The surface that the binder covered on this target, a DUF7446 family protein from Providencia, was largely helical. It was rich in alanine, leucine and methionine, with charged and polar side chains alongside. All statements about structure and binding here came from computation, and none from measurement.

Target sequence: MVGVKKDITGDALRAVAEHLFNQPRVLSFVLNSGRILSVKVCVTDSEAPDNSVENAAHDLLHAMQRMVNQFYAAGIESKEESLNPMEEALYQAEQAIAKATGTKG

Starting binder, a minibinder of 92 residues: GEEEEEEEFLKEFEKRMERAEEEFEEISKSGGGKFSRFRSLVPGAENFLEMFAQSAAANPNNPVVKSMRETAVELAEKLFKVMEAIAEEEEQ

Backbone model:
Amino acid sequence: MVGVKKDITGDALRAVAEHLFNQPRVLSFVLNSGRILSVKVCVTDSEAPDNSVENAAHDLLHAMQRMVNQFYAAGIESKEESLNPMEEALYQAEQAIAKATGTKG
Amino acid sequence: GEEEEEEEFLKEFEKRMERAEEEFEEISKSGGGKFSRFRSLVPGAENFLEMFAQSAAANPNNPVVKSMRETAVELAEKLFKVMEAIAEEEEQ
Repeated sequence: MVGVKKDITGDALRAVAEHLFNQPRVLSFVLNSGRILSVKVCVTDSEAPDNSVENAAHDLLHAMQRMVNQFYAAGIESKEESLNPMEEALYQAEQAIAKATGTKG
Repeated sequence: GEEEEEEEFLKEFEKRMERAEEEFEEISKSGGGKFSRFRSLVPGAENFLEMFAQSAAANPNNPVVKSMRETAVELAEKLFKVMEAIAEEEEQ
């Protein structure tokens, strides 16, 4: 554990790393600095998908929608500049999705 | 033991994240036209993952945190794919 830094950051990294060791997936972990720690567990060189930035962005959009929907199911409400980080993150996700889909928000 | 391996793993991942963040900022500043309308998705996903990491650290037994771990992993995977796609396009 990093006892000098906030335990919150170290504990979050540990929780995600432990989950990743049990599931072969790409996992991103956000550090307090705003940096993202990504762990890729991939058993194949996936052939470059027919990827354009557009195709990858559509997949990201769908993943964000799923996370947003899970927040709604948990009863989390969207609120701009909320002191509740879940409400604030949900609001920002809704804005990002609206911009990506061309829906005004 | 396992704790030592996890600490080394996290330290190595932190170093790799610093490098990836620098590369992403360079790509974002160069502004690929194909990505412009989806540009908001990257910071949105980063914010979600940051919130998730903070919530997991503060309340690891929170039912919302537990239920969302798989979705957070999927979100991170898709974010990484976008960053890879952007980087590949910039290498042209």

The binder's helix 2 set L41, A45, F48 and M51 against nonpolar target residues, including L60, M64, F71 and A89. Helix 3 ran along the target from its V53 to its A74, while helix 1 touched target L20, L31 and L37. Each step mutated the best design so far, called the template.

## Step 1: E6R/V65I

E6R/V65I left predicted binding essentially unchanged. Position 6 in helix 1 had no stable contact with either charge. In helix 3, the larger isoleucine rested against target M86, which valine had only grazed, but the pair brought no clear benefit and was not kept.

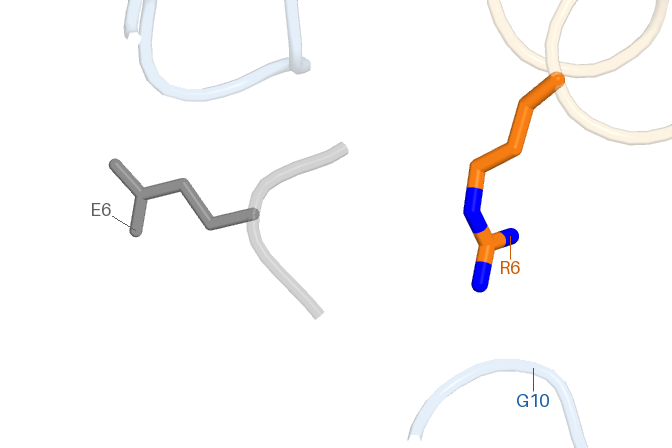
E6R near target G10, with the old side chain in gray, the new one in orange and the target in blue. Each close-up shows one of several predicted models, with close polar atoms joined by dashes; the text goes by what most predictions agree on, which may be fewer bonds.

## Step 2: L41A/E77P

Predicted binding was reduced by L41A/E77P, and the binder could not be placed reliably. L41 had contacted target L60, L61, M64 and A100, a patch that alanine was probably too short to fill. E77 had no lasting contact, but proline could have disrupted helix 3, so either mutation might have been responsible.

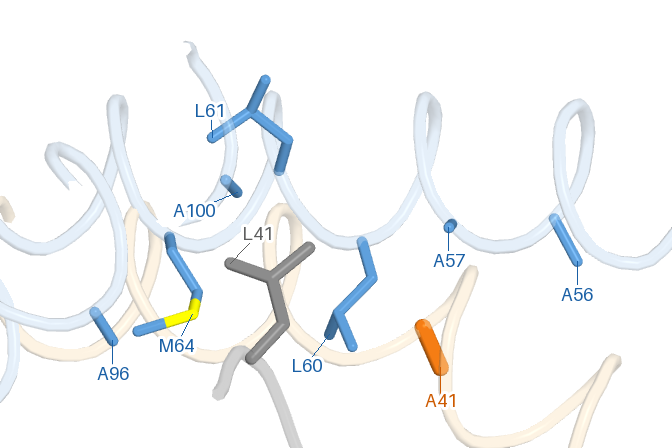
L41A overlaid on the template's pose, among target L60, L61, M64 and A100.

## Step 3: L41T/F52Q

L41T/F52Q reduced predicted binding and left the pose uncertain. Both mutations made helix 2 more polar, where L41 had met the target's leucine-rich patch and F52 had lain on target M67. Burying polar groups without hydrogen-bond partners is costly, which plausibly explained the loss.

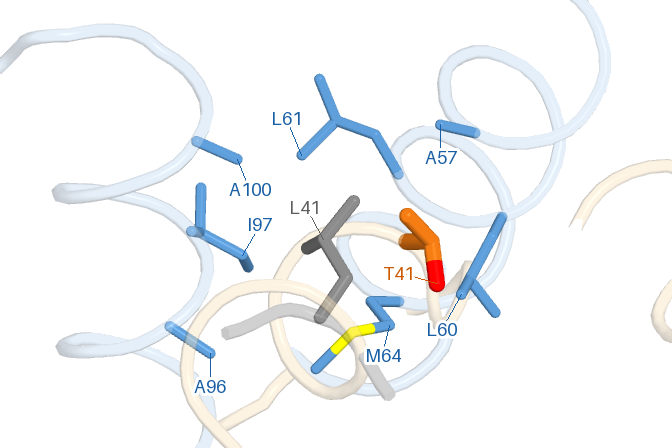
L41T overlaid on the template's pose, with target L60, L61, M64 and A100.

## Step 4: A85G/E88M

With A85G/E88M, predicted binding stayed about the same, and the template stood. Near the end of helix 3, glycine gave up most of alanine's contact with target V53, and position 88 remained unengaged. The pose shifted and binder V82 reached target A57, perhaps compensating.

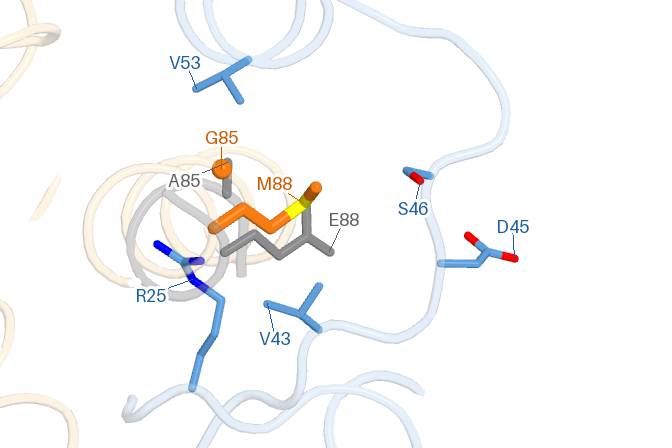
A85G/E88M with target D45, S46 and V53.

## Step 5: E7A/I86V

E7A/I86V made no appreciable difference to predicted binding and was set aside. Position 7 in helix 1 had no regular partner before or after. In helix 3, valine preserved isoleucine's contact with target V53, suggesting that the extra carbon was dispensable.

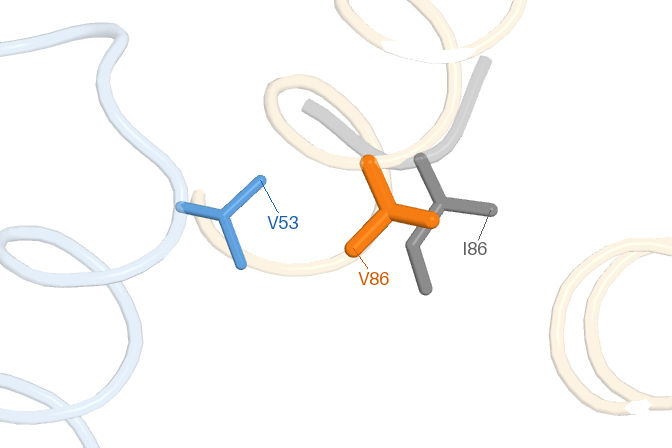
I86V beside target V53.

## Step 6: F13Y/F48L

F13Y/F48L improved predicted binding and became the template. In helix 1, Y13 reached target L13, whereas phenylalanine had lacked a stable contact. In helix 2, L48 retained target M67, V68, F71 and A93 and exchanged A89 for M64. As the pose adjusted, binder M51 gained target L90, and binder E74 gained target A63. Leucine may have fitted this hydrophobic site better than a rigid ring, although its effect was not separated from that of Y13.

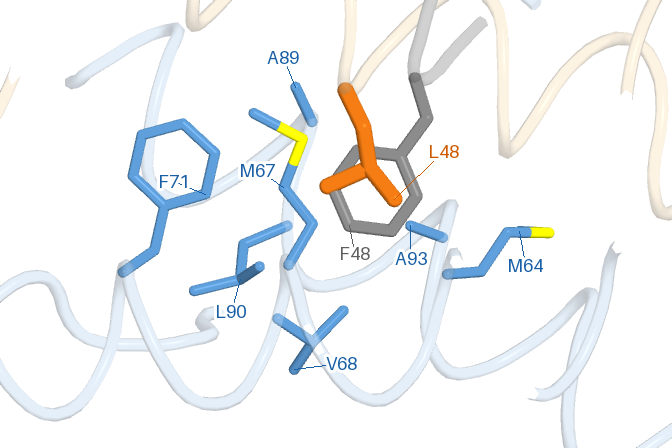
F48L among target M64, M67, V68, F71, A89 and A93.

## Step 7: E7Q/N47H

After E7Q/N47H, predicted binding was effectively unchanged, so neither mutation was retained. N47 in helix 2 had only brushed target A89 and Q92. Histidine settled against that alanine, apparently too small a gain to matter, and position 7 still had no steady partner.

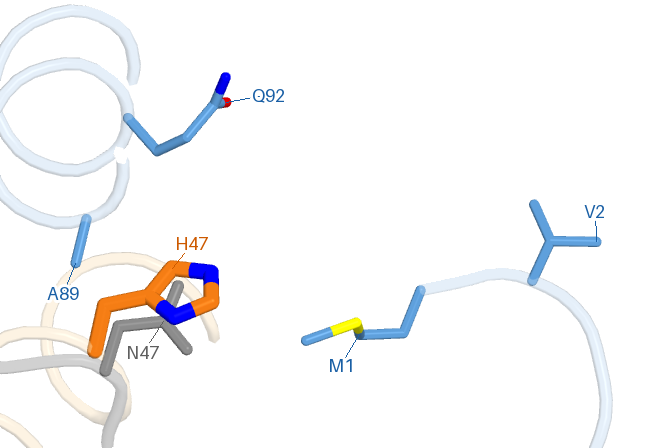
N47H near target A89 and Q92.

## Step 8: N47S/E84Y

N47S/E84Y held predicted binding roughly level and was not adopted. The small serine only skimmed target A89, and position 84 in helix 3 formed no lasting contact as either residue. Binder L48 lost target M67 in the shifted pose, without evident cost.

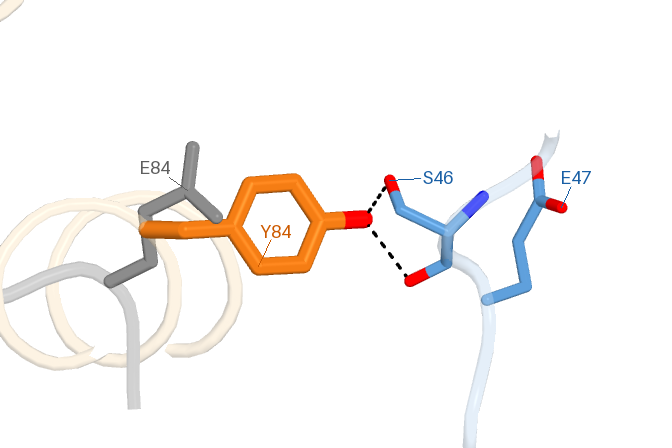
E84Y with target S46 and E47.

## Step 9: A57S/K78W

The pair A57S/K78W reduced predicted binding, and no dependable pose emerged. K78 in helix 3 had lain against target D59 and L60, a setting suited to a flexible hydrocarbon chain with a positive tip. Bulky, neutral tryptophan may have fitted poorly. Binder A57 had no stable target contact, but serine could have weakened helix 2.

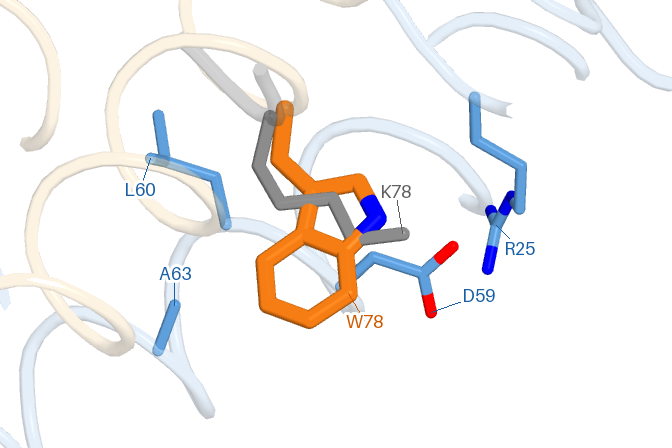
K78W overlaid on the template's pose, near target D59, L60 and A63.

## Step 10: G44M/L48D

Predicted binding was greatly reduced by G44M/L48D, with no reliable placement of the binder. Aspartate put a charge where L48 had nestled among target M64, M67, V68, F71 and A93, probably at a heavy cost in lost hydration. One turn away in helix 2, G44 had lightly touched target M64, A93 and A96, and methionine may have lacked room there.

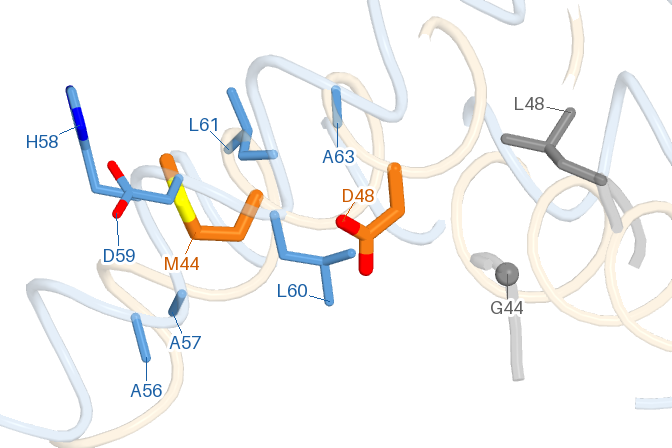
G44M/L48D overlaid on the template's pose, with target A56, A57, L60 and A63.

## Step 11: A45I/A57S

A45I/A57S sharply reduced predicted binding and left the pose unresolved. A45 in helix 2 had fitted its methyl group against target L60 and M64, so branched isoleucine may have pushed the helices apart. However, A57S was also present in step 9 and could have contributed to both losses.

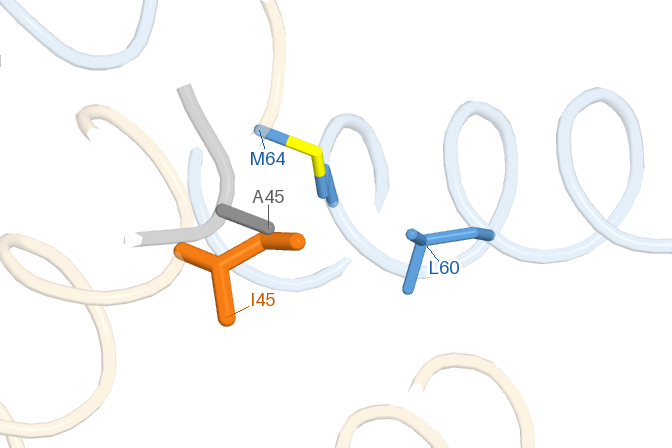
A45I beside target L60 and M64.

## Step 12: N47L/L75V

With N47L/L75V, predicted binding improved, and both mutations were carried forward. L47 made fuller contact with target Q92 than asparagine had. In helix 3, V75 kept target A63 and M64 and added M67. Binder K78 formed a salt bridge with target D59 and binder V82 reached target A57, while binder I86 left target V53. The shorter valine may have let helix 3 settle differently, though L47 could equally have supplied the gain.

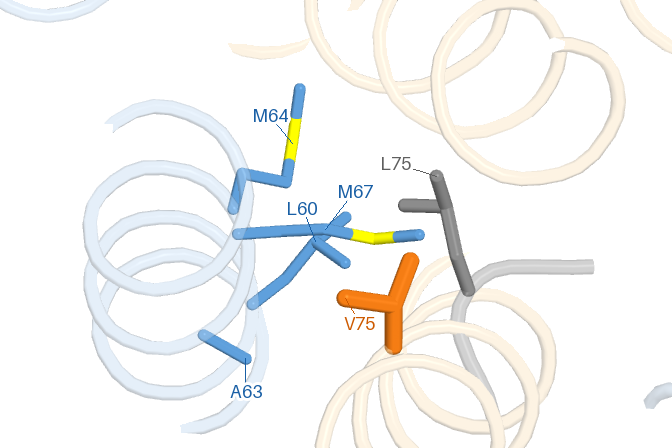
L75V among target L60, A63, M64 and M67.

## Step 13: E6A/R37L

E6A/R37L reduced predicted binding. R37 in helix 2 had donated a hydrogen bond to the backbone of target A100, whereas leucine could only lean on that residue. Binder S40 also lost its hydrogen bond to the backbone of target A96. These losses may have outweighed a new contact between binder F38 and target V53, but E6A also removed faint contacts with target V30 and L31.

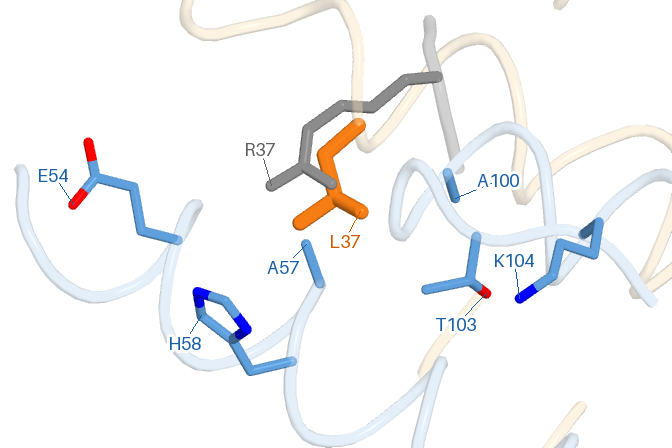
R37L near target E54, A57 and A100.

## Step 14: R19V/L41F

Predicted binding was about unchanged by R19V/L41F, and the template remained. F41 retained target A57, L60, L61 and A100 but lost M64, while V19 in helix 1 gave up a marginal contact with target F21. Binder R37 and S40 lost their hydrogen bonds to the target backbone as binder L47 gained target A89 and A93. Position 41 thus appeared to tolerate a larger hydrophobic side chain.

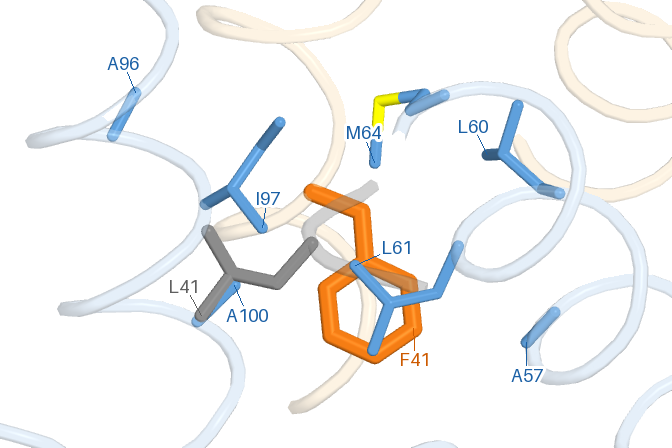
L41F among target A57, L60, L61, M64 and A100.

## Step 15: M51Y/V73M

M51Y/V73M reduced predicted binding severely, yielding no trustworthy pose. Flexible M51 in helix 2 had fitted among target F71, M86, A89 and L90, where a stiff ring bearing a hydroxyl may have clashed. V73 had no persistent target contact, although replacing it could have disturbed the binder's own fold.

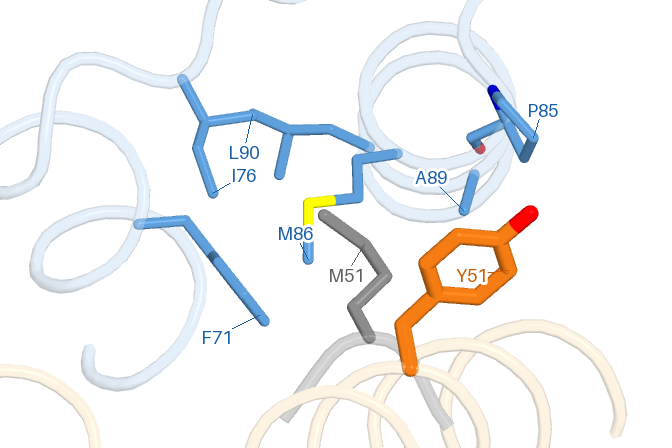
M51Y among target F71, M86, A89 and L90.

## Step 16: E6A/V75L

Following E6A/V75L, predicted binding was reduced. The restored leucine touched target L60, A63 and M64 but lost M67. Other changes from step 12 also reversed, including the salt bridge from binder K78 to target D59, which pointed toward a preference for valine. Yet A6, which only grazed target F29, had also accompanied the loss in step 13, so the cause remained open.

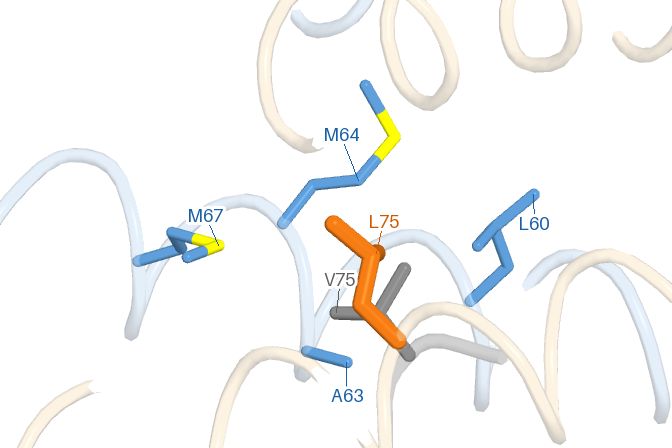
V75L with target L60, A63, M64 and M67.

## Step 17: S40L/T71D

S40L/T71D greatly improved predicted binding and gave a new template. In helix 2, L40 surrendered serine's contact and backbone hydrogen bond with target A96, and lay against target K99 and A100. In helix 3, D71 lost threonine's contact with target M67, kept the hydrogen bond to target Q70 and added a salt bridge to target R66.

The pose also shifted, bringing E6 and L10 of helix 1 onto target P85, and binder F9 onto target A89. Binder F52 and V82 lost target M67 and L60, respectively. Charge pairing, added nonpolar surface and the helix 1 contacts may all have helped, and neither mutation was tested alone.

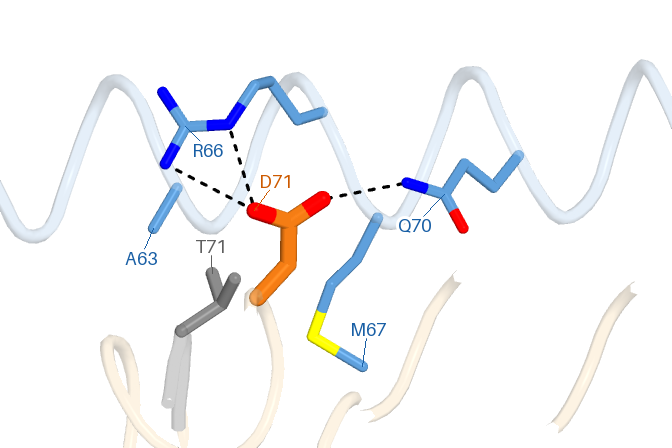
T71D near target R66, M67 and Q70.

## Step 18: F35W/V64I

F35W/V64I left predicted binding much as it was and was not carried forward. In the binder's loop, W35 kept target V53 and added E54. In helix 3, I64 extended from target A74 to Q70 and A73. Binder F52 regained target M67, but binder D71 lost its hydrogen bond to target Q70, possibly offsetting the extra packing.

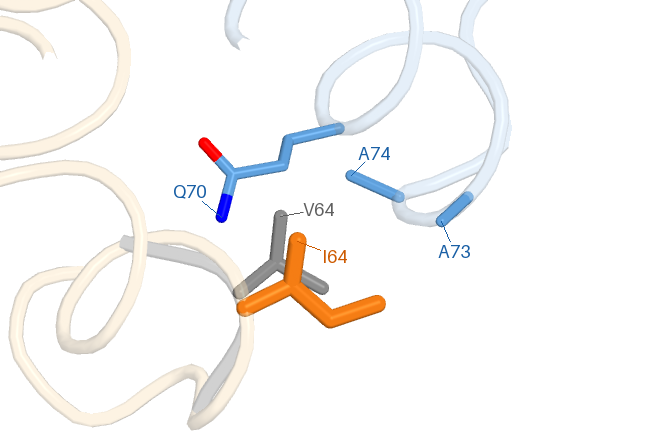
V64I beside target Q70, A73 and A74.

## Step 19: L48F/V75Y

Predicted binding was strongly reduced by L48F/V75Y, and the pose became uncertain. L48 and V75 had both pressed on target M64 and M67, so two aromatic replacements probably crowded the same area. Phenylalanine had been accommodated in the starting design, making tyrosine or the combination the likelier problem.

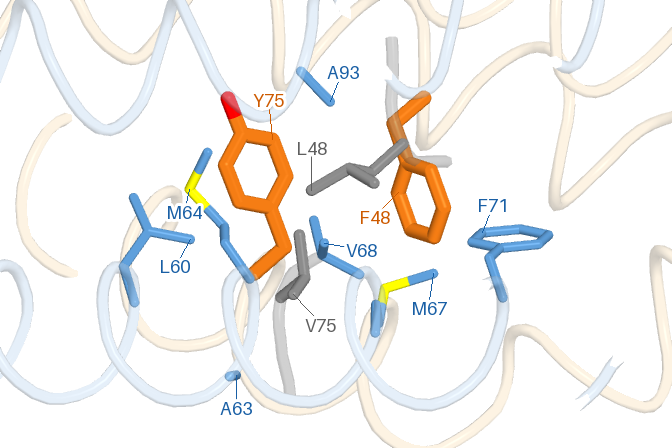
L48F/V75Y among target L60, A63, M64, M67 and F71.

## What the predictions favored

The best design came from step 17 and carried F13Y/S40L/N47L/F48L/T71D/L75V. Its predicted binding was greatly improved over the start, and its interface was modelled with confidence.

Final sequence: GEEEEEEEFLKEYEKRMERAEEEFEEISKSGGGKFSRFRLLVPGAELLLEMFAQSAAANPNNPVVKSMREDAVEVAEKLFKVMEAIAEEEEQ

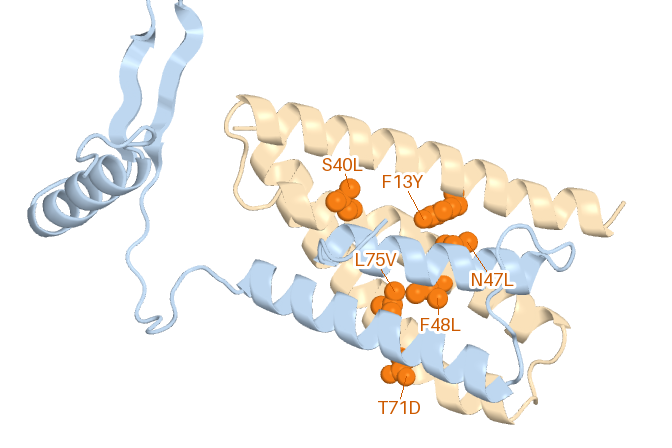
The final complex, with the target in pale blue, the binder in pale orange and side chains that differ from the start as orange spheres.

The predictions favored a hydrophobic center of carefully sized side chains over target L60, M64, M67 and F71. On the binder, this meant leucine or phenylalanine at 41, alanine at 45, leucine at 48, flexible methionine at 51 and compact valine at 75. Leucines at 40 and 47 extended the cover along the target helix from A89 to A100. Helix 1 finished beside that same stretch, with Y13 hydrogen-bonded to the backbone of target Q92.

Around this center, the favored design paired opposite charges: binder D71 and E74 with target R66, binder K78 with target D59, and binder E21 with target K99. Extra packing at binder positions 35, 64 and 65 brought no clear predicted gain.

Because mutations came in pairs, the cautions for individual positions remained inferences. The predictions argued against a small or polar residue at binder position 41, a charge at 48, added bulk at 44 or 45, aromatic rings at 51, 75 or 78, and proline within helix 3.